Mutational analysis of an antibody Fv against a Serratia phage tail assembly protein

The target was a phage tail assembly protein from Serratia: MSYPANTKEIKFYSPLTLENGSQLTSVLMREPLVRDRIEFSRMKGNDLENEVAMIANLCNMNVADVERLTSADFSQLEDMFNDFLLPPDKREKSTSSEG

The starting Fv, numbered sequentially along each chain, was: VH: QVQLQQSDAELVKPGASVKISCKASGYDITSDSMHWAKQKPEQGLEWIGYIFAFHDTIKYNEKFKGKATLTADKSSSTAYMQLNSLTSEDSAVYFCKRGKQGHWGQGTTLTVSS VL: DIQMTQSPASLSVSVGETVTITCRASENILIALAWYQQKQGKSPQLLVYAASILADGVPSRFSGSGSGTQYSLKINSLQSEDFGSYYCQHLFKPPYTFGGGTRLEIK

Co-folded model of the target and the binder:
């Protein structure tokens, strides 16, 4: 059984060229569910490996493609993940980071 | 083999500052956060904060803001914690710890004495 | 801040006995909990992460369980090397607070 999830768009500063030559200019991140948090806690890798895997899953991206993002664009995905952890009325509407 | 080697014990006077080092070997220091904790015999362990050098992200326990400053030098694979304005309440053993992997440094004993 | 209440503070038990140590979180931490063992004069060592997953090299007589706000570490058939202090820590959101510790002493 799958549950519907909210999604938010992140526009990349530096579009990513995929293996097929197409450009990925933005992604949708789904709101993390309890099962996503549990899966993240259970991961055995180092912190970076685990974070990349979690973000890839939430954004429906290949891990390899997440690893090819610029630091600035990866930071946007991290900021959106952290924004989703806030109650809905405390969230920002944009892809801007919260420090 | 992963090792976190901390600097030697310190005996300092009140009001001074100290900088404790934690040299990481056996892994890329940017691949995990580095956490710091304080242990007093009667008060157990307190989490101080972490630094994640990959993004230059630093988080502090509010109790330690202003007391502790966390830094990292990627080229030497060394994390640092500076403790300022020392008082006897700062006398403790301080540990560094690699992220979720649970590797701990050997501890650095700080004694603040007049 | 999430408070971790660990009990008991100390135990005196014999080799071969079974021990359970508990931690209660002041709010749901969704299994983001680690257990550490600290032998006298040494640094802590990871026993369990994600509430129930044994770290590499940890004997199977150790087990972790729990969810939500209630967590336990169980040590079956205690060995002489198991005496020392035990701490829980939540890893849900900063600050990542520790339980108060449990000193396990030989009777």
């Amino acid at each position: 059984m799958s549950y519907p999830a909210n999604t938010k768009e992140i526009k990349f500063y530096s579009p990513l060229t995929l293996e097929n030559g197409s450009q990925l200019t933005s992604v949708l991140m789904r709101e993390p569910l309890v099962r996503d948090r549990i899966e993240f806690s259970r991961m055995k890798g180092n912190d970076l490996e685990n974070e990349v895997a979690m973000i890839a899953n939430l954004c429906n991206m290949n891990v390899a493609d997440v690893e090819r993002l610029t630091s600035a664009d990866f930071s946007q995905l991290e900021d959106m993940f952290n924004d989703f952890l806030l109650p809905p009325d405390k969230r920002e509407k944009s892809t801007s980071s919260e420090g | 083999q992963v090792q976190l080697q901390q600097s030697d014990a310190e005996l300092v006077k009140p009001g001074a500052s100290v900088k404790i080092s934690c040299k990481a070997s056996g892994y890329d220091i940017t691949s995990d956060s580095m956490h710091w904790a304080k242990q007093k015999p009667e008060q157990g362990l307190e989490w101080i904060g972490y630094i994640f050098a990959f993004h230059d992200t630093i988080k502090y326990n509010e109790k330690f803001k202003g007391k502790a400053t966390l830094t990292a030098d990627k080229s030497s694979s060394t994390a640092y914690m500076q403790l300022n304005s020392l008082t006897s309440e700062d006398s403790a053993v301080y540990f560094c710890k690699r992220g979720k992997q649970g590797h701990w440094g050997q501890g650095t004993t700080l004694t603040v004495s007049s | 801040d999430i408070q971790m209440t660990q009990s008991p503070a100390s135990l005196s038990v014999s080799v071969g006995e079974t021990v359970t140590i508990t931690c209660r979180a002041s709010e749901n931490i969704l299994i983001a909990l680690a257990w550490y063992q600290q032998k006298q004069g040494k640094s802590p060592q990871l026993l369990v992460y994600a509430a129930s997953i044994l770290a590499d090299g940890v004997p199977s007589r150790f087990s972790g369980s729990g969810s939500g706000t209630q967590y336990s570490l169980k040590i079956n058939s205690l060995q002489s090397e198991d005496f020392g202090s035990y701490y829980c820590q939540h890893l849900f959101k900063p600050p990542y607070t520790f339980g108060g510790g449990t000193r396990l002493e030989i009777k």

All structures and binding outcomes below were computer predictions, not measurements.

The first mutant carried heavy p.Ser31Asp in CDR-H1, where the serine's backbone had hydrogen-bonded to the backbones of target Asp47 and Leu48. It was predicted to bind about as strongly as the starting design, which was retained. The aspartate preserved these bonds and added packing against target Asn46, without a net benefit.

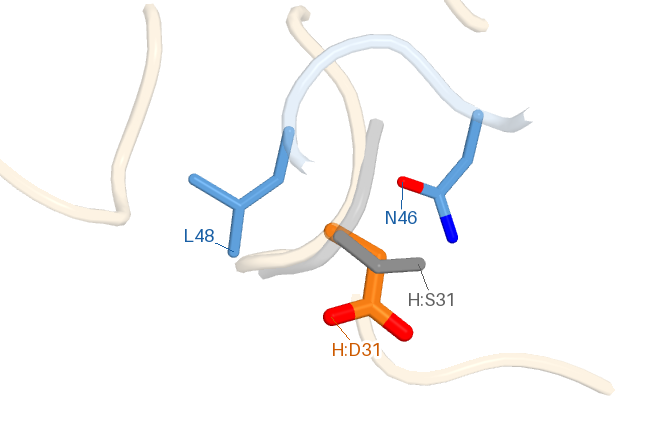
Heavy p.Ser31Asp beside target Asn46 and Leu48, with the old side chain in gray, the new one in orange and target residues in blue. Each close-up shows one of several predicted models, with close polar atoms joined by dashes; the text follows the consensus of the predictions, so the two can differ.

Heavy p.Arg98Pro replaced a CDR-H3 arginine that only grazed target Asn46. With this mutation included, the Fv was predicted to fall far short of the starting design. No reliable bound arrangement emerged. So slight a contact was unlikely to explain the loss; proline, which restricts the backbone and lacks an amide hydrogen, may have distorted the base of the loop.

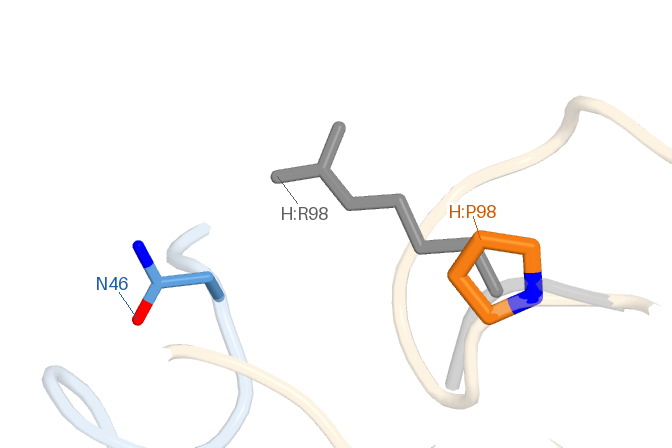
Heavy p.Arg98Pro, superimposed on the earlier design's pose, with target Asn46.

Light p.Ile31Arg altered a CDR-L1 residue that rested against target Ile38 and Arg42. The predicted binding comparison favored the starting design by a wide margin, and the mutant could not be placed on the target with confidence. Arginine probably sacrificed a hydrophobic contact while bringing a positive charge close to target Arg42.

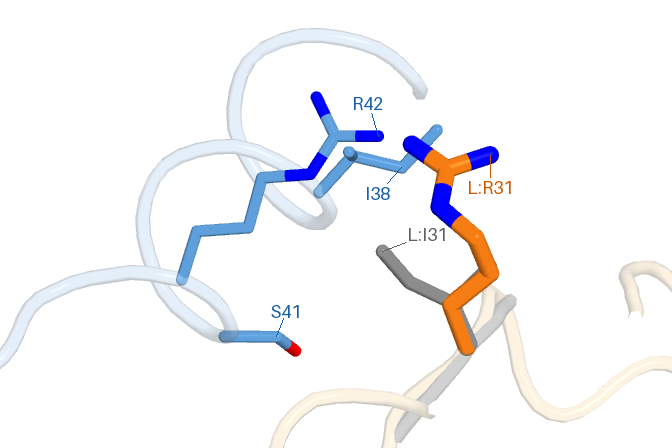
Light p.Ile31Arg, superimposed on the earlier design's pose, with target Ile38, Ser41 and Arg42.

Light p.Phe92Leu changed a CDR-L3 residue that lay against target Arg37 and hydrogen-bonded to it through its own backbone. The modelled interface bound about as well as before, and the mutation was not adopted. Leucine lost the packing but kept the hydrogen bond, suggesting that the aromatic ring contributed little.

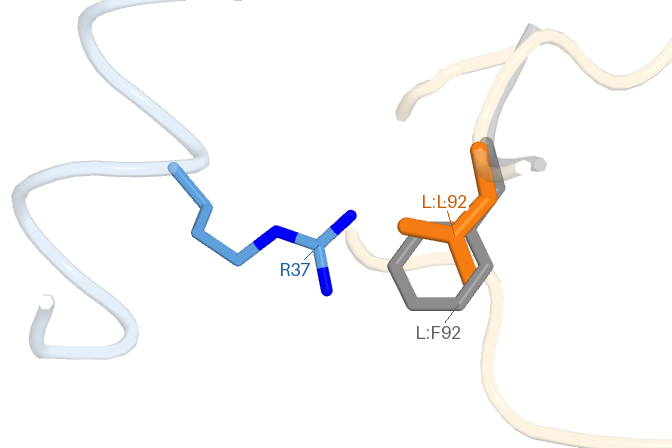
Light p.Phe92Leu beside target Arg37.

Heavy p.Phe54Gly removed a CDR-H2 ring that contacted target Leu48 and Phe74. Predicted binding moved downward from the starting design. Glycine made no persistent contact, and although heavy His55 now reached target Leu48, this did not compensate. The phenylalanine probably served to cover this hydrophobic patch, though added loop flexibility may also have contributed to the loss.

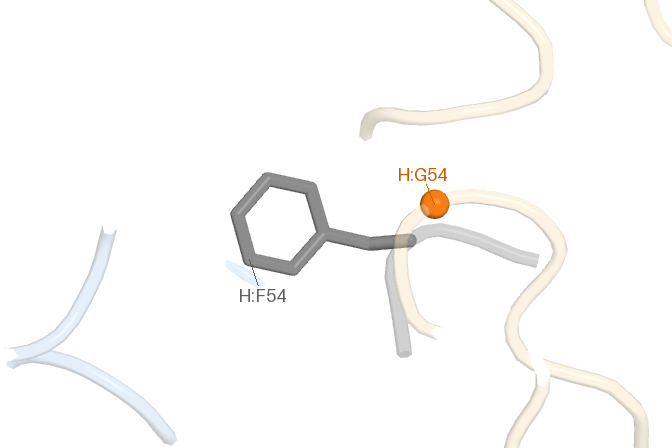
Heavy p.Phe54Gly, with the earlier binder superimposed on the new pose.

Heavy p.Ser31Gln was evaluated next, again replacing the serine whose backbone paired with target Asp47 and Leu48. This mutant was predicted to bind more strongly than the starting design and became the best design so far. Glutamine kept the backbone bonds and packed against target Asn46. Because aspartate had made the same contacts without a gain, packing alone did not explain the result. A neutral amide may have supplied the contact without placing another negative charge near target Asp47.

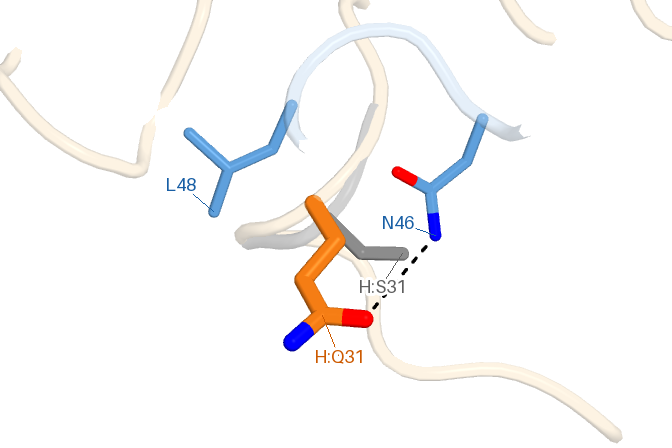
Heavy p.Ser31Gln beside target Asn46 and Leu48.

On that background, light p.Ile31Leu exchanged the isoleucine touching target Ile38 and Arg42 for its isomer. An Fv carrying it was expected to underperform the best design so far, and isoleucine stayed. Leucine held on to target Ile38 but not Arg42, and light Ala50 lost its contact with target Ser41, although heavy Lys100 gained a hydrogen bond to the backbone of target Phe40. Together with the arginine result, this suggested that the site needed isoleucine's branched shape as well as its hydrophobicity.

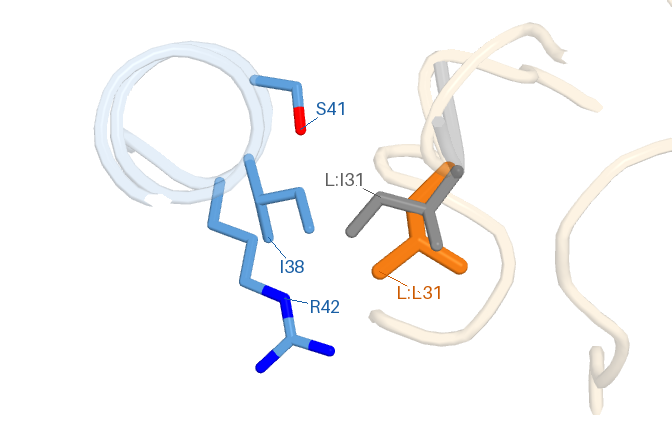
Light p.Ile31Leu with target Ile38, Ser41 and Arg42.

Light p.Lys93Tyr replaced a CDR-L3 lysine that had no stable contact with the target. Against the best design so far, the mutant held a large advantage in predicted binding, and the mutation was carried forward alongside heavy Gln31. Tyrosine packed against target Leu86 and Pro87, nonpolar loop residues well suited to an aromatic ring. Elsewhere, heavy His55 gained contact with target Ser75, heavy Thr57 hydrogen-bonded to target Glu78, and light Asp1 formed a salt bridge with target Lys90, while heavy Gln101 lost a hydrogen bond to the backbone of target Lys44. The gain probably came from burying a previously unused surface, helped by these wider adjustments.

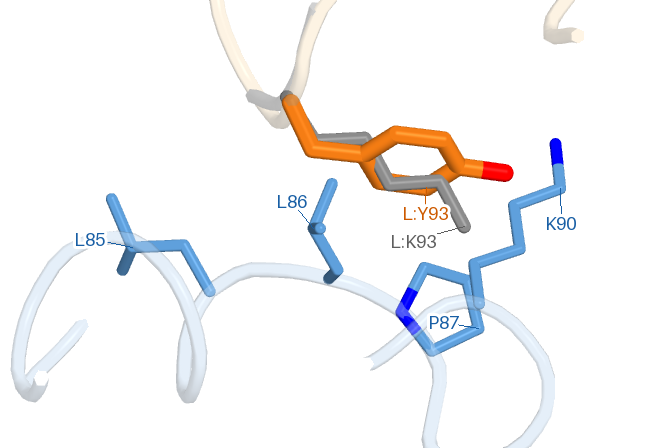
Light p.Lys93Tyr, with the earlier binder superimposed on the new pose, near target Leu85, Leu86, Pro87 and Lys90.

Heavy p.Lys100Val removed a CDR-H3 lysine that, in the updated design, hydrogen-bonded to the backbone of target Phe40. Predicted binding dropped sharply, and lysine was retained. Valine only brushed target Asp47, the Fv shifted on the target, and the links from heavy Thr57 to target Glu78 and from light Asp1 to target Lys90 disappeared. The long lysine appeared to help set the binding orientation through a bond that a short, nonpolar side chain could not make.

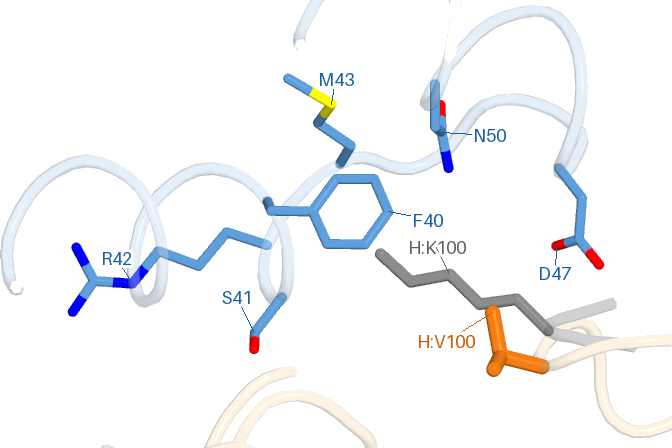
Heavy p.Lys100Val with target Phe40, Ser41, Arg42, Met43, Asp47 and Asn50.

The next mutant, heavy p.Thr57His, changed the CDR-H2 threonine that hydrogen-bonded to target Glu78. Its computed binding was about as strong as that of the best design so far, which remained unchanged. Histidine gave up the hydrogen bond and lay against target Asn82 instead, so one modest contact may have substituted for another.

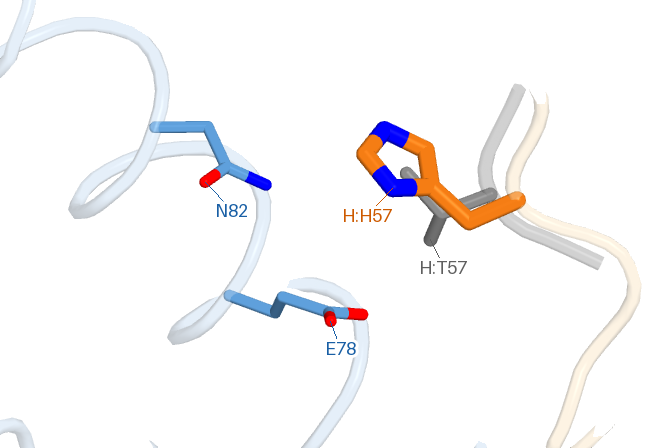
Heavy p.Thr57His beside target Glu78 and Asn82.

Light p.Ala50Lys lengthened a CDR-L2 side chain that sat against target Ser41 and Arg42. With lysine present, the Fv was predicted to bind far more weakly than the best design so far. No dependable model of the complex was obtained. A long, positive side chain probably could not fit the space and would also have been repelled by target Arg42.

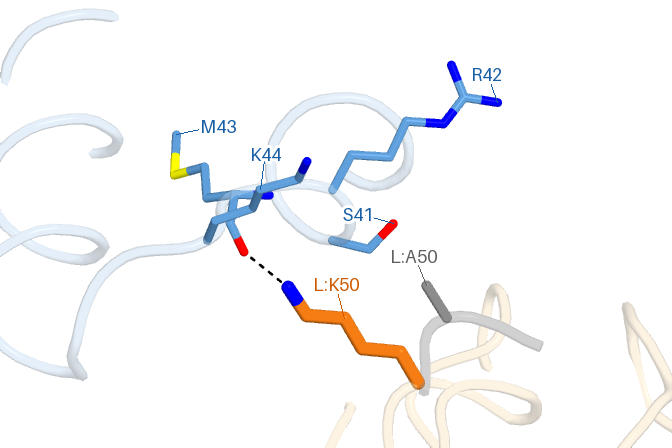
Light p.Ala50Lys with target Ser41, Arg42, Met43 and Lys44.

Light p.Ala50Gly instead removed the methyl group from the same alanine beside target Ser41 and Arg42. Predicted binding was roughly tied with the best design so far, and alanine was kept. Glycine made only marginal contact with target Ser41, but light Ile31 now packed against that residue. The two substitutions suggested that staying small and uncharged mattered more here than the methyl group itself.

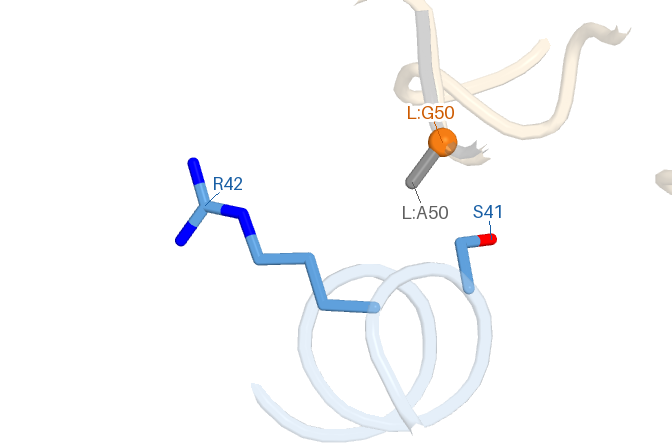
Light p.Ala50Gly beside target Ser41 and Arg42.

Light p.Tyr49Arg changed a framework tyrosine that by then only skimmed target Ser41, Arg42, Met43 and Lys44. The resulting interface was predicted to bind much like that of the best design so far, and the mutation was set aside. Arginine hydrogen-bonded to the backbones of target Arg42 and Met43 and packed against Lys44. The cost of stripping water from a charge near these basic residues may have offset the new bonds.

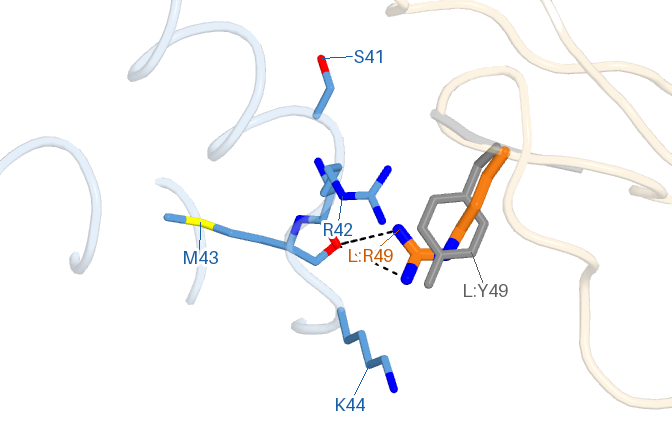
Light p.Tyr49Arg with target Ser41, Arg42, Met43 and Lys44.

Light p.Tyr49Phe removed only the hydroxyl from the same loosely engaged tyrosine. Predicted binding showed no clear movement from the best design so far, so tyrosine remained. Phenylalanine rested against target Lys44. The similar results for three different side chains suggested a tolerant position that contributed little.

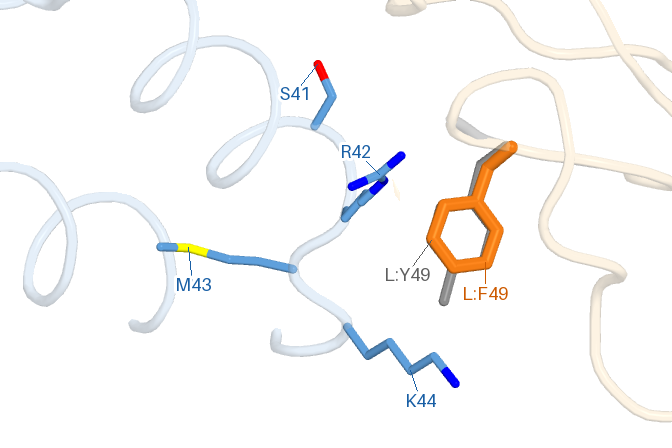
Light p.Tyr49Phe with target Ser41, Arg42, Met43 and Lys44.

Heavy p.His55Ser replaced a CDR-H2 histidine that contacted target Phe74, Ser75 and Glu78 and hydrogen-bonded to Glu78. This mutant was predicted to bind more strongly than the best design so far and took its place. Serine kept a hydrogen bond to target Glu78 while losing the packing, so the contacts alone did not explain the improvement. A small hydroxyl may have satisfied the carboxylate with less crowding than the imidazole ring.

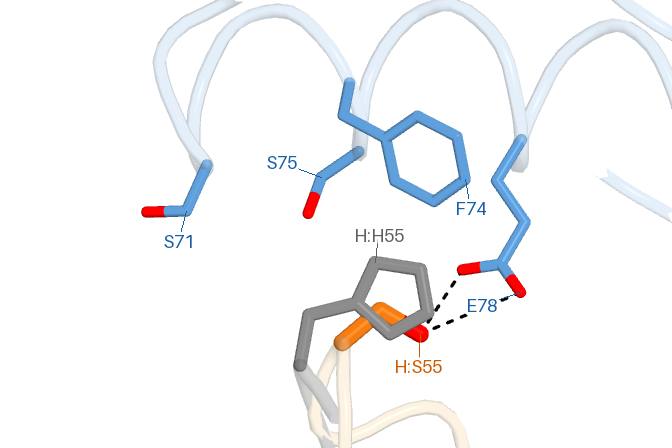
Heavy p.His55Ser with target Ser71, Phe74, Ser75 and Glu78.

The best design overall combined heavy p.Ser31Gln + heavy p.His55Ser + light p.Lys93Tyr. Its interface was modelled with confidence, and it was predicted to bind far better than the starting Fv. Its sequence was: VH: QVQLQQSDAELVKPGASVKISCKASGYDITQDSMHWAKQKPEQGLEWIGYIFAFSDTIKYNEKFKGKATLTADKSSSTAYMQLNSLTSEDSAVYFCKRGKQGHWGQGTTLTVSS VL: DIQMTQSPASLSVSVGETVTITCRASENILIALAWYQQKQGKSPQLLVYAASILADGVPSRFSGSGSGTQYSLKINSLQSEDFGSYYCQHLFYPPYTFGGGTRLEIK

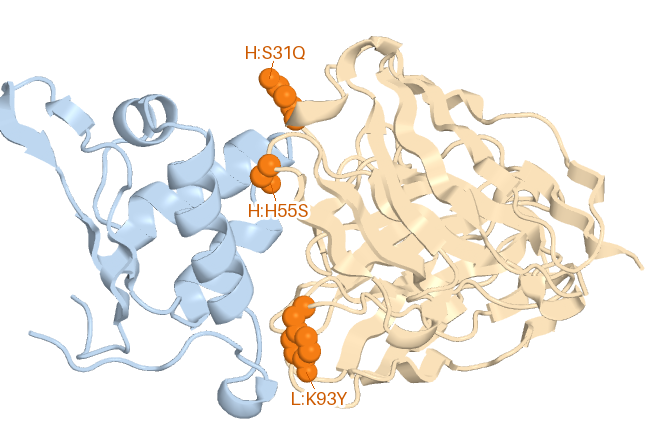
The final complex, with the target in pale blue, the binder in pale orange, and the side chains of heavy Gln31, heavy Ser55 and light Tyr93 as orange spheres.

Taken together, the predictions favored a binder that covered the target's separate nonpolar patches with well-fitting side chains. These were an aromatic residue at light 93 against target Leu86 and Pro87, phenylalanine at heavy 54 against target Leu48 and Phe74, and isoleucine at light 31 against target Ile38 and Arg42. Heavy Phe52 and light Leu30 and Ile53 added packing but were never varied.

Among polar contacts, heavy residues 31 to 33 held the target around Asp47 and Leu48, largely through backbone hydrogen bonds, and the predictions preferred neutral glutamine at heavy 31. They also favored a small hydrogen-bond donor at heavy 55 facing target Glu78, and lysine over valine at heavy 100. Light 50 fared best when small, whereas light 49, light 92 and heavy 57 tolerated the substitutions tried. The predictions argued against long, positive side chains at light 31 or 50 beside target Arg42, leucine at light 31, glycine at heavy 54 and proline at heavy 98. Additional contacts did not by themselves improve predicted binding; the size, shape and charge of each side chain appeared to matter more.